The antibody Fv covered a long helix of its target, a bacterial HicB family antitoxin of a type II toxin-antitoxin system, along with the neighboring strand and the amino terminus. The helix was acidic along its first half and presented mostly nonpolar and amide side chains farther on. All structures and outcomes here were computed by a predictive model, not measured in an assay.

Target sequence: MFSTYTAKYIKIKSGYMGQLVEWPEIITEGRNLEECREELKDVSQEMILAYRQQGKEIPAGGSLLGK

Starting design: VH: QVQLPESGPRLVKPSETLSLTCSVSGESITTGFSYNTWIRQHPGKGLEWIGNIFNNGITNYSPSLKTRLTISIDTSKNQFYLRLNSATAADTAVYYCARRSRRSYSDGDFRRRQHVWGQGTTVTVSS VL: DIVMTQSPLSLPVTPGEPASISCRSSQSPVDSDDSKRLDWYLQKPGQSPQLLIYLVSKRASGVPDRFSGSGSGTYFTLKISRVEAEDVGVYYCMQSGQLPRTFGQGTKVEIK

Backbone model:
Amino acid sequence: MFSTYTAKYIKIKSGYMGQLVEWPEIITEGRNLEECREELKDVSQEMILAYRQQGKEIPAGGSLLGK
Amino acid sequence: QVQLPESGPRLVKPSETLSLTCSVSGESITTGFSYNTWIRQHPGKGLEWIGNIFNNGITNYSPSLKTRLTISIDTSKNQFYLRLNSATAADTAVYYCARRSRRSYSDGDFRRRQHVWGQGTTVTVSS
Amino acid sequence: DIVMTQSPLSLPVTPGEPASISCRSSQSPVDSDDSKRLDWYLQKPGQSPQLLIYLVSKRASGVPDRFSGSGSGTYFTLKISRVEAEDVGVYYCMQSGQLPRTFGQGTKVEIK
Repeated sequence: MFSTYTAKYIKIKSGYMGQLVEWPEIITEGRNLEECREELKDVSQEMILAYRQQGKEIPAGGSLLGK
Repeated sequence: QVQLPESGPRLVKPSETLSLTCSVSGESITTGFSYNTWIRQHPGKGLEWIGNIFNNGITNYSPSLKTRLTISIDTSKNQFYLRLNSATAADTAVYYCARRSRRSYSDGDFRRRQHVWGQGTTVTVSS
Repeated sequence: DIVMTQSPLSLPVTPGEPASISCRSSQSPVDSDDSKRLDWYLQKPGQSPQLLIYLVSKRASGVPDRFSGSGSGTYFTLKISRVEAEDVGVYYCMQSGQLPRTFGQGTKVEIK
């Protein structure tokens, strides 16, 4: 599921800000790119669970190859 | 350092609402994407997940409590809350709040995850 | 709900000896990316729980390397390579791959 989304990263004072293009509400920070990607993955999984419990439609990702 | 003191009435009468506050100090609950969790522990028993709220207000609830449960957040006060309506003796427990912190305690190992828990507050539901 | 079953429920240990706790889930605690969301917590006497291991095998911040986690499918293990007196308390596994999040019933570790 996470691998179908496109992550974008912006350098900030404390490291990186990361956001999913197809699901802009998924935004977090990391001190390096690897940590930021791990945080995006973790948050996306928690949000999937929340949307399913609420009956909300989970935004479609791009391609499995479009990492 | 991050601390999560729980507060609220320690004695609740049956049928009334159990209300607790988790005050977050040492970091902002608006920084990054985060989730804030309530967990309880009944006397002499194990841990039970109650629910959580993200800093954007979206919630997950335990299905067994969902009909009585509200978790909310006030980012301007750096607090999140638990309300459990129609309390019964079965709701007597130690209540913990918890959240993920990015700060590492070990020698510069900032890649490892840390969850911070409050000290817990005992709530007794009794007439 | 995913039921988490721990074994043993009580574990008397001798300091310096290894210890092992198992946790079995009624179904695999995978998320939508097939990551196993299985954590271990320790609640020392009179204290709040603390995270030891997340994602099966990753040690949380500040956790000594004598603690290790492993497992696959529905069976997971926490190991302590050499038990110390400070390791006493109740150990819980927890899954967060599905809602509700569920804990095992706990394993009480005590010094013999």

Numbering runs sequentially along each chain rather than by an antibody scheme. Binder residues are labeled heavy-chain or light-chain, and unlabeled residues belong to the target. Each candidate was made from the parent sequence, the best design at that point.

## Candidate 1

The variant with heavy-chain Y61F+R102T and light-chain D31Y+S32Y was predicted to be a weaker binder than the parent sequence. In CDR-H3, heavy-chain T102 gave up arginine's salt bridge with E29 for hydrogen bonds to the strand's backbone. Both light-chain tyrosines reached R52, but the hydrogen bonds from light-chain position 32 to Q45 disappeared. Heavy-chain F61 kept its backbone bond to Q53. The new contacts apparently did not repay the losses.

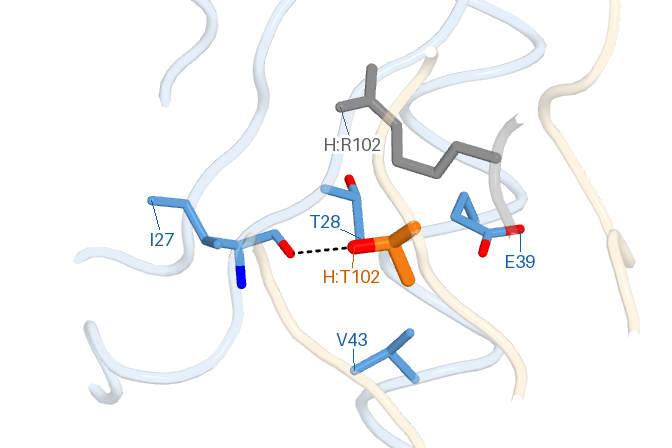
Heavy-chain R102T near I27, T28, E39 and V43, with the old side chain gray, the new one orange and target residues blue. Here and below, any dashes link polar atoms that lie close in one sampled model; a bond that most other predictions lack is treated as absent in the text.

## Candidate 2

The binder bearing heavy-chain R102Y and light-chain D31G was expected to hold the target less well than the parent sequence. Heavy-chain Y102 lost the E29 salt bridge but lay against T28, D42 and V43, hydrogen-bonding to D42. Light-chain G31, lacking a side chain, nearly lost touch with Q45, and nearby light-chain D33 loosened from M1 and F2. Neither replacement could be blamed alone.

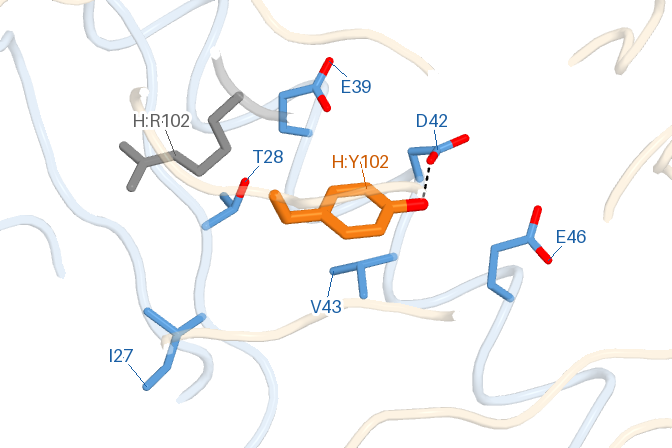
Heavy-chain R102Y among T28, E39, D42 and V43, with the old binder overlaid on the new pose.

## Candidate 3

Predicted binding deteriorated after heavy-chain Y35R and light-chain D33S. In CDR-H1, heavy-chain R35 formed a salt bridge with E46, which tyrosine had only grazed. In CDR-L1, however, light-chain S33 retained only Q45, whereas aspartate had also reached K41 and the backbone of M1 and F2. The shorter, neutral side chain may have cost more than the salt bridge supplied.

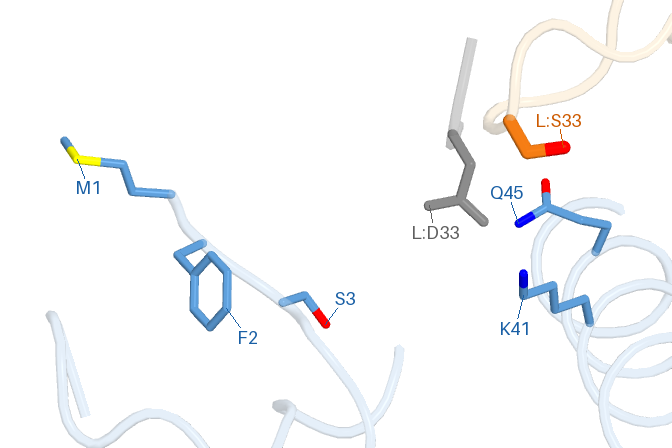
Light-chain D33S beside M1, F2, K41 and Q45.

## Candidate 4

For heavy-chain F33I+R102Y, the modelled interface bound better, and this variant became the parent sequence. Heavy-chain I33 kept V43 but traded T28 and M47 for I26. Heavy-chain Y102 replaced the E29 salt bridge with packing against T28, E39, D42 and V43 and a hydrogen bond to D42. Because this tyrosine had also appeared in the weaker candidate 2, context mattered. Perhaps the smaller isoleucine left it more room beside T28.

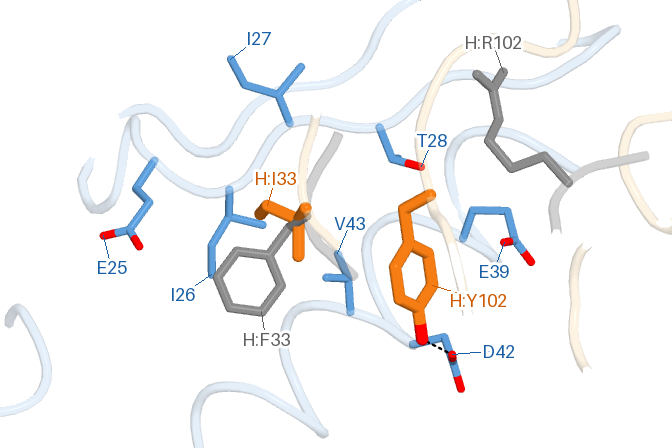
Heavy-chain F33I+R102Y near I26, T28, D42 and V43, with the old binder overlaid on the new pose.

## Candidate 5

With heavy-chain Y105V and light-chain D33R, computed binding strength seemed far lower than for the parent sequence. Light-chain D33 had hydrogen-bonded to M1, F2, S3 and Q45, whereas arginine merely brushed K41 and Q45. A positive charge plausibly suited neither the amino terminus nor the nearby lysine. Heavy-chain position 105 made little contact before or after.

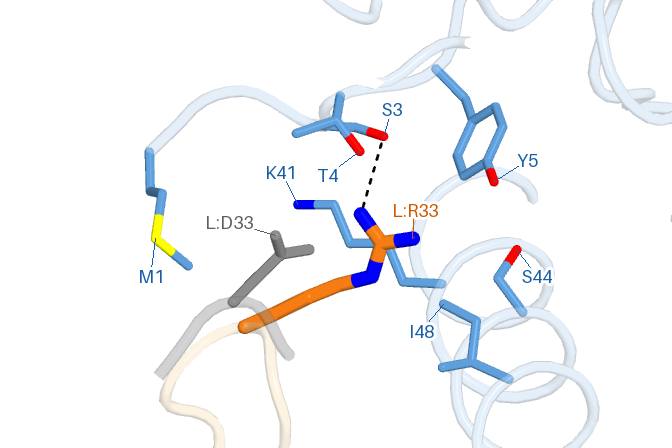
Light-chain D33R near M1, S3, K41 and S44.

## Candidate 6

Built from the same parent sequence, the variant with heavy-chain Y35T and light-chain L99V was the weaker binder in prediction. Heavy-chain T35 lost the packing and hydrogen bond that tyrosine now made with E46. In CDR-L3, light-chain V99 still met L49 but no longer Q53. Both smaller side chains probably fell short of the helix.

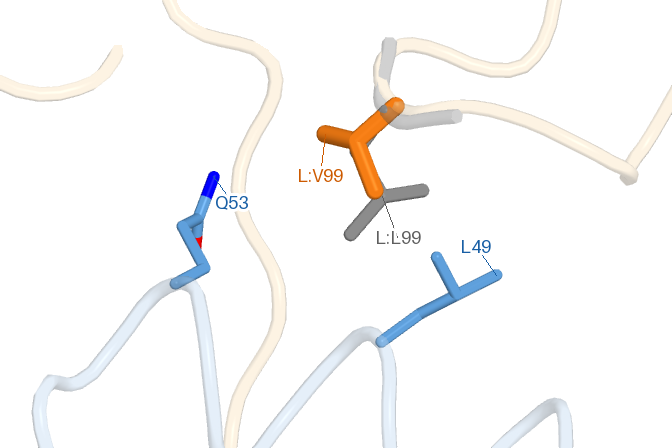
Light-chain L99V beside L49 and Q53.

## Candidate 7

The binder carrying heavy-chain R111Y and light-chain S32L was predicted to grip the target less well. Light-chain L32 spread across M1, Q45, I48 and R52, but lost serine's hydrogen bonds to M1 and its side-chain bond to Q45. Added nonpolar contact apparently did not replace these polar ones. Heavy-chain position 111 had no lasting contact in either form.

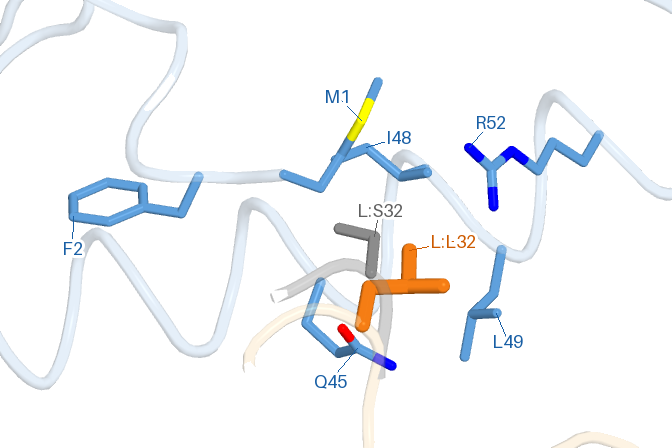
Light-chain S32L among M1, Q45, I48 and R52.

## Candidate 8

After heavy-chain I33V+Y35H and light-chain D33T+R37T, predicted binding deteriorated sharply. The Fv adopted a different pose. Light-chain T37 touched L49 in place of arginine's salt bridge with D42, and light-chain T33 left the amino terminus. Heavy-chain H35 lost E46, while heavy-chain V33 moved from I26 and V43 to M47. With the whole binder displaced, individual effects could not be separated.

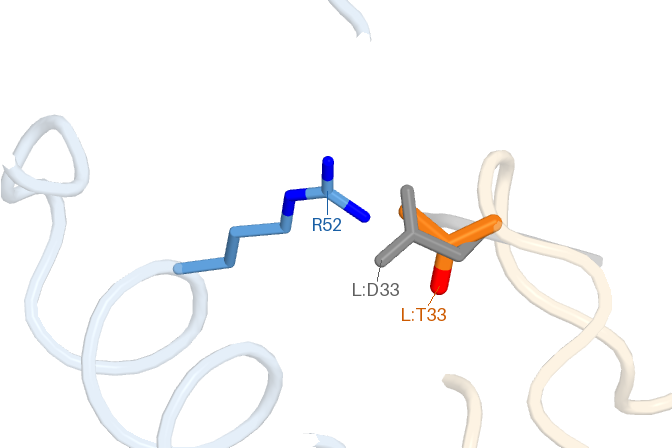
Light-chain D33T near R52, with the old binder overlaid on the new pose.

## Candidate 9

For heavy-chain F54Y with light-chain S32N+S96T, the computed interface bound worse. The pose shifted, and heavy-chain Y54 in CDR-H2 gained a hydrogen bond to E46 but lost phenylalanine's contact with M47. Light-chain N32 surrendered the bonds to M1 and Q45, suggesting that polarity alone could not substitute for serine. Light-chain position 96 remained at the fringe of L49.

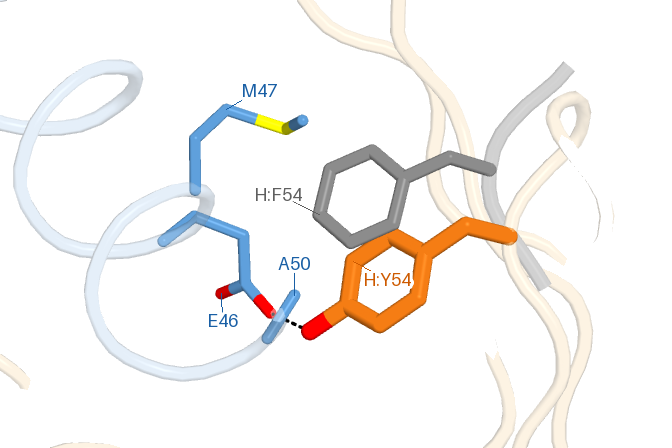
Heavy-chain F54Y beside E46, M47 and A50.

## Candidate 10

Predicted binding strength for heavy-chain N56Y+I58A+Y105L with light-chain R37K fell far below that of the parent sequence. Heavy-chain Y56 exchanged a hydrogen bond to E25 for packing on M47 and Y51, and heavy-chain A58 kept Y51 but lost K56. Light-chain K37 formed salt bridges with D42 and E46, while heavy-chain L105 stayed clear of the target. These contacts did not explain so large a drop.

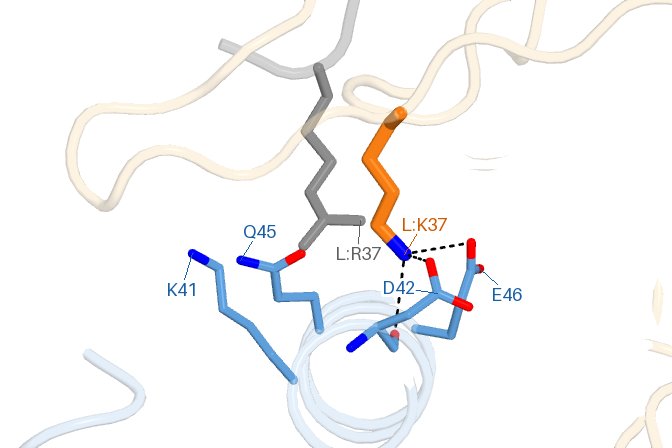
Light-chain R37K near K41, D42, Q45 and E46.

## Candidate 11

The variant with heavy-chain Y102F and light-chain D33N was modelled as weaker than the parent sequence. Without the hydroxyl, heavy-chain F102 lost the D42 hydrogen bond and also left T28, although it still rested on E39, D42 and V43. Light-chain N33 kept F2 and bonded to K41 and S44, but released M1, S3 and Q45. The hydroxyl may have mattered, though it was not tested alone.

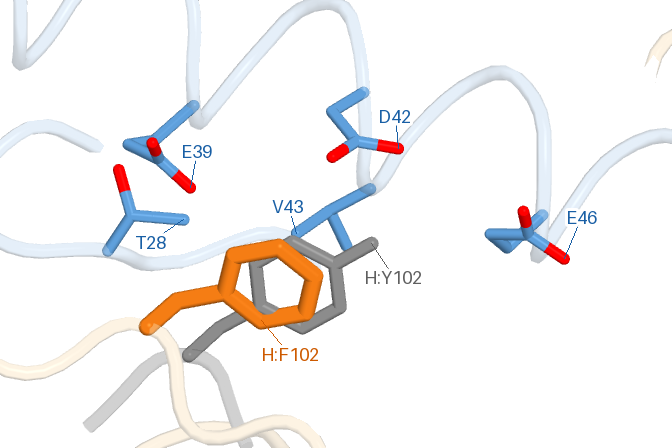
Heavy-chain Y102F among T28, E39, D42 and V43.

## Candidate 12

The binder bearing heavy-chain N56I+N60S and light-chain D33Q was expected to hold the target better, and it became the parent sequence. Heavy-chain I56 traded the E25 hydrogen bond for packing on E25 and M47, and heavy-chain I33 also reached M47. Heavy-chain S60 stayed against A50 without asparagine's hydrogen bonds. Light-chain Q33 left the amino terminus for K41, showing that aspartate's network was dispensable in this combination. Better cover of the nonpolar M47 may have contributed, as may new contacts from heavy-chain S104 to S14 and G30.

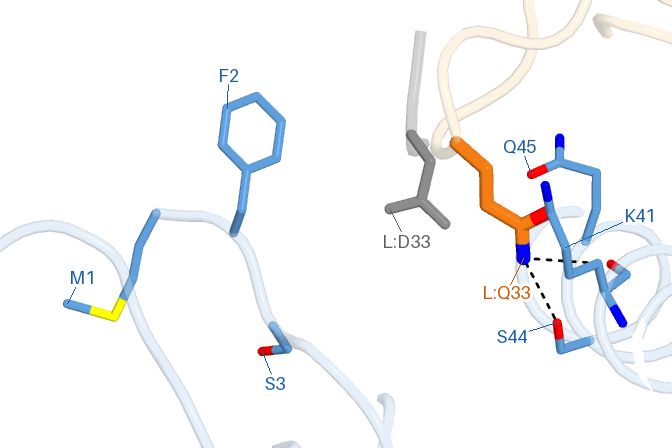
Light-chain D33Q near M1, F2, K41 and Q45.

## Candidate 13

Computed binding declined after heavy-chain T59Q+S60T+R111P. Heavy-chain Q59 kept the backbone bond to Q54 but lost threonine's side-chain bond, while heavy-chain T60 still met A50. Heavy-chain P111 made no steady contact, yet heavy-chain S104 withdrew from S14, E29 and G30. Proline restricts the backbone and may have reshaped CDR-H3.

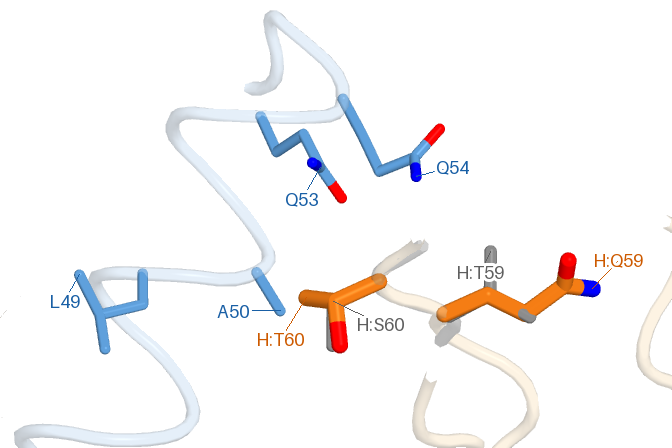
Heavy-chain T59Q+S60T beside A50, Q53 and Q54.

## Candidate 14

For heavy-chain S101K+S104T+R111W, the predicted interface bound far worse. Heavy-chain S104 had nestled against S14, E29 and G30, but threonine only skimmed E29. Heavy-chain Y102 also lost T28 and its backbone bond with E29. Neither heavy-chain K101 nor heavy-chain W111 engaged the target, so the added bulk may have acted by pulling the loop off the strand.

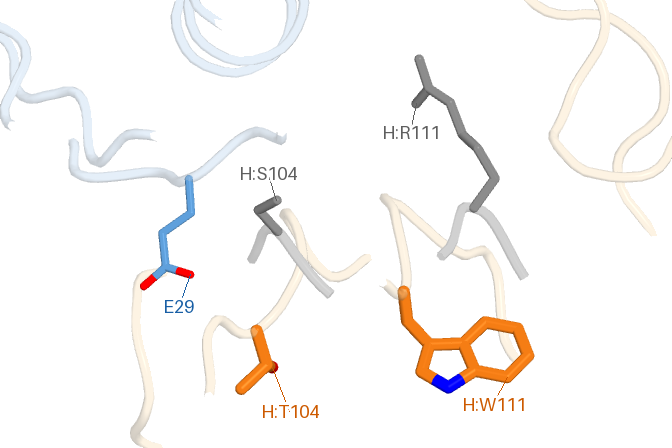
Heavy-chain S104T+R111W and target E29, with the old binder overlaid on the new pose.

## Candidate 15

With heavy-chain G32A+Y35I+Y61L and light-chain D31G, modelled binding strength seemed higher than for the parent sequence, and the replacements were kept. Heavy-chain A32 packed against T28 and E29, which glycine had not steadily reached, and heavy-chain I33 gained a backbone bond with I27. Heavy-chain I35 preserved contact with E46, and heavy-chain L61 kept the backbone bond to Q53. Light-chain G31 again drew away from Q45. A closer fit to the strand may have outweighed the loss of salt bridges from heavy-chain R100 to E39 and D42.

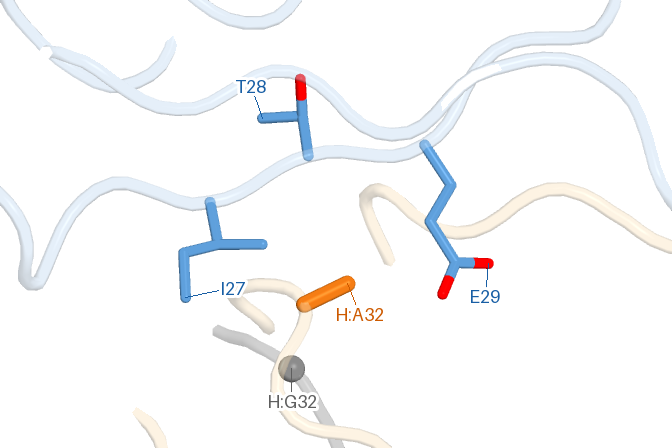
Heavy-chain G32A beside I27, T28 and E29.

## The interface in review

Candidate 15, which also carried the replacements of candidates 4 and 12, was the best design. It was predicted to bind far better than the starting design, with a confidently modelled interface.

Final design: VH: QVQLPESGPRLVKPSETLSLTCSVSGESITTAISINTWIRQHPGKGLEWIGNIFNIGITSLSPSLKTRLTISIDTSKNQFYLRLNSATAADTAVYYCARRSYRSYSDGDFRRRQHVWGQGTTVTVSS VL: DIVMTQSPLSLPVTPGEPASISCRSSQSPVGSQDSKRLDWYLQKPGQSPQLLIYLVSKRASGVPDRFSGSGSGTYFTLKISRVEAEDVGVYYCMQSGQLPRTFGQGTKVEIK

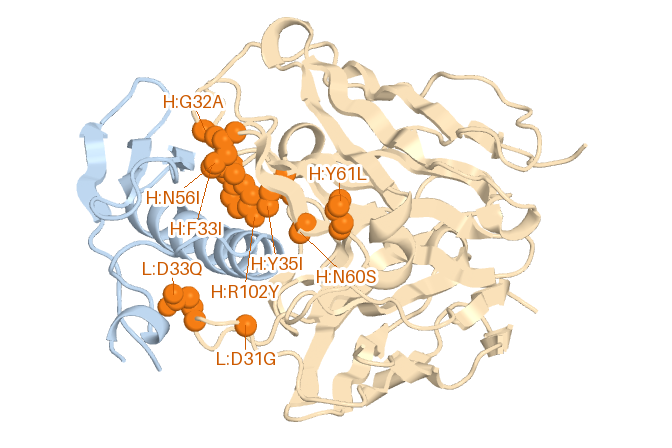
The final complex, with the target pale blue, the binder pale orange and side chains differing from the start as orange spheres.

Replacements always came in groups, so these preferences remain inferences. Along the strand, the predictions favored close packing and backbone hydrogen bonds, with alanine at heavy-chain 32, isoleucine at heavy-chain 33 and a small serine at heavy-chain 104. Tyrosine at heavy-chain 102 spanned strand and helix and offered D42 a hydroxyl. Around E46 and M47, they favored nonpolar side chains: isoleucine at heavy-chain 35 and 56 and phenylalanine at heavy-chain 54.

Arginines at light-chain 37 and 101 answered the acidic D42 and E46, while serine at light-chain 32 and glutamine at light-chain 33 lay by I48, Q45 and K41. The far end of the helix was held by leucine at light-chain 99, isoleucine at heavy-chain 58 and a hydrogen-bonding threonine at heavy-chain 59.

The predictions disfavored candidates with larger residues at light-chain 32, a positive charge at light-chain 33 or any tested substitute for light-chain R37. The same held for changes at heavy-chain 105 and 111, although these positions scarcely met the target. An added salt bridge did not ensure stronger predicted binding, even on this acidic surface.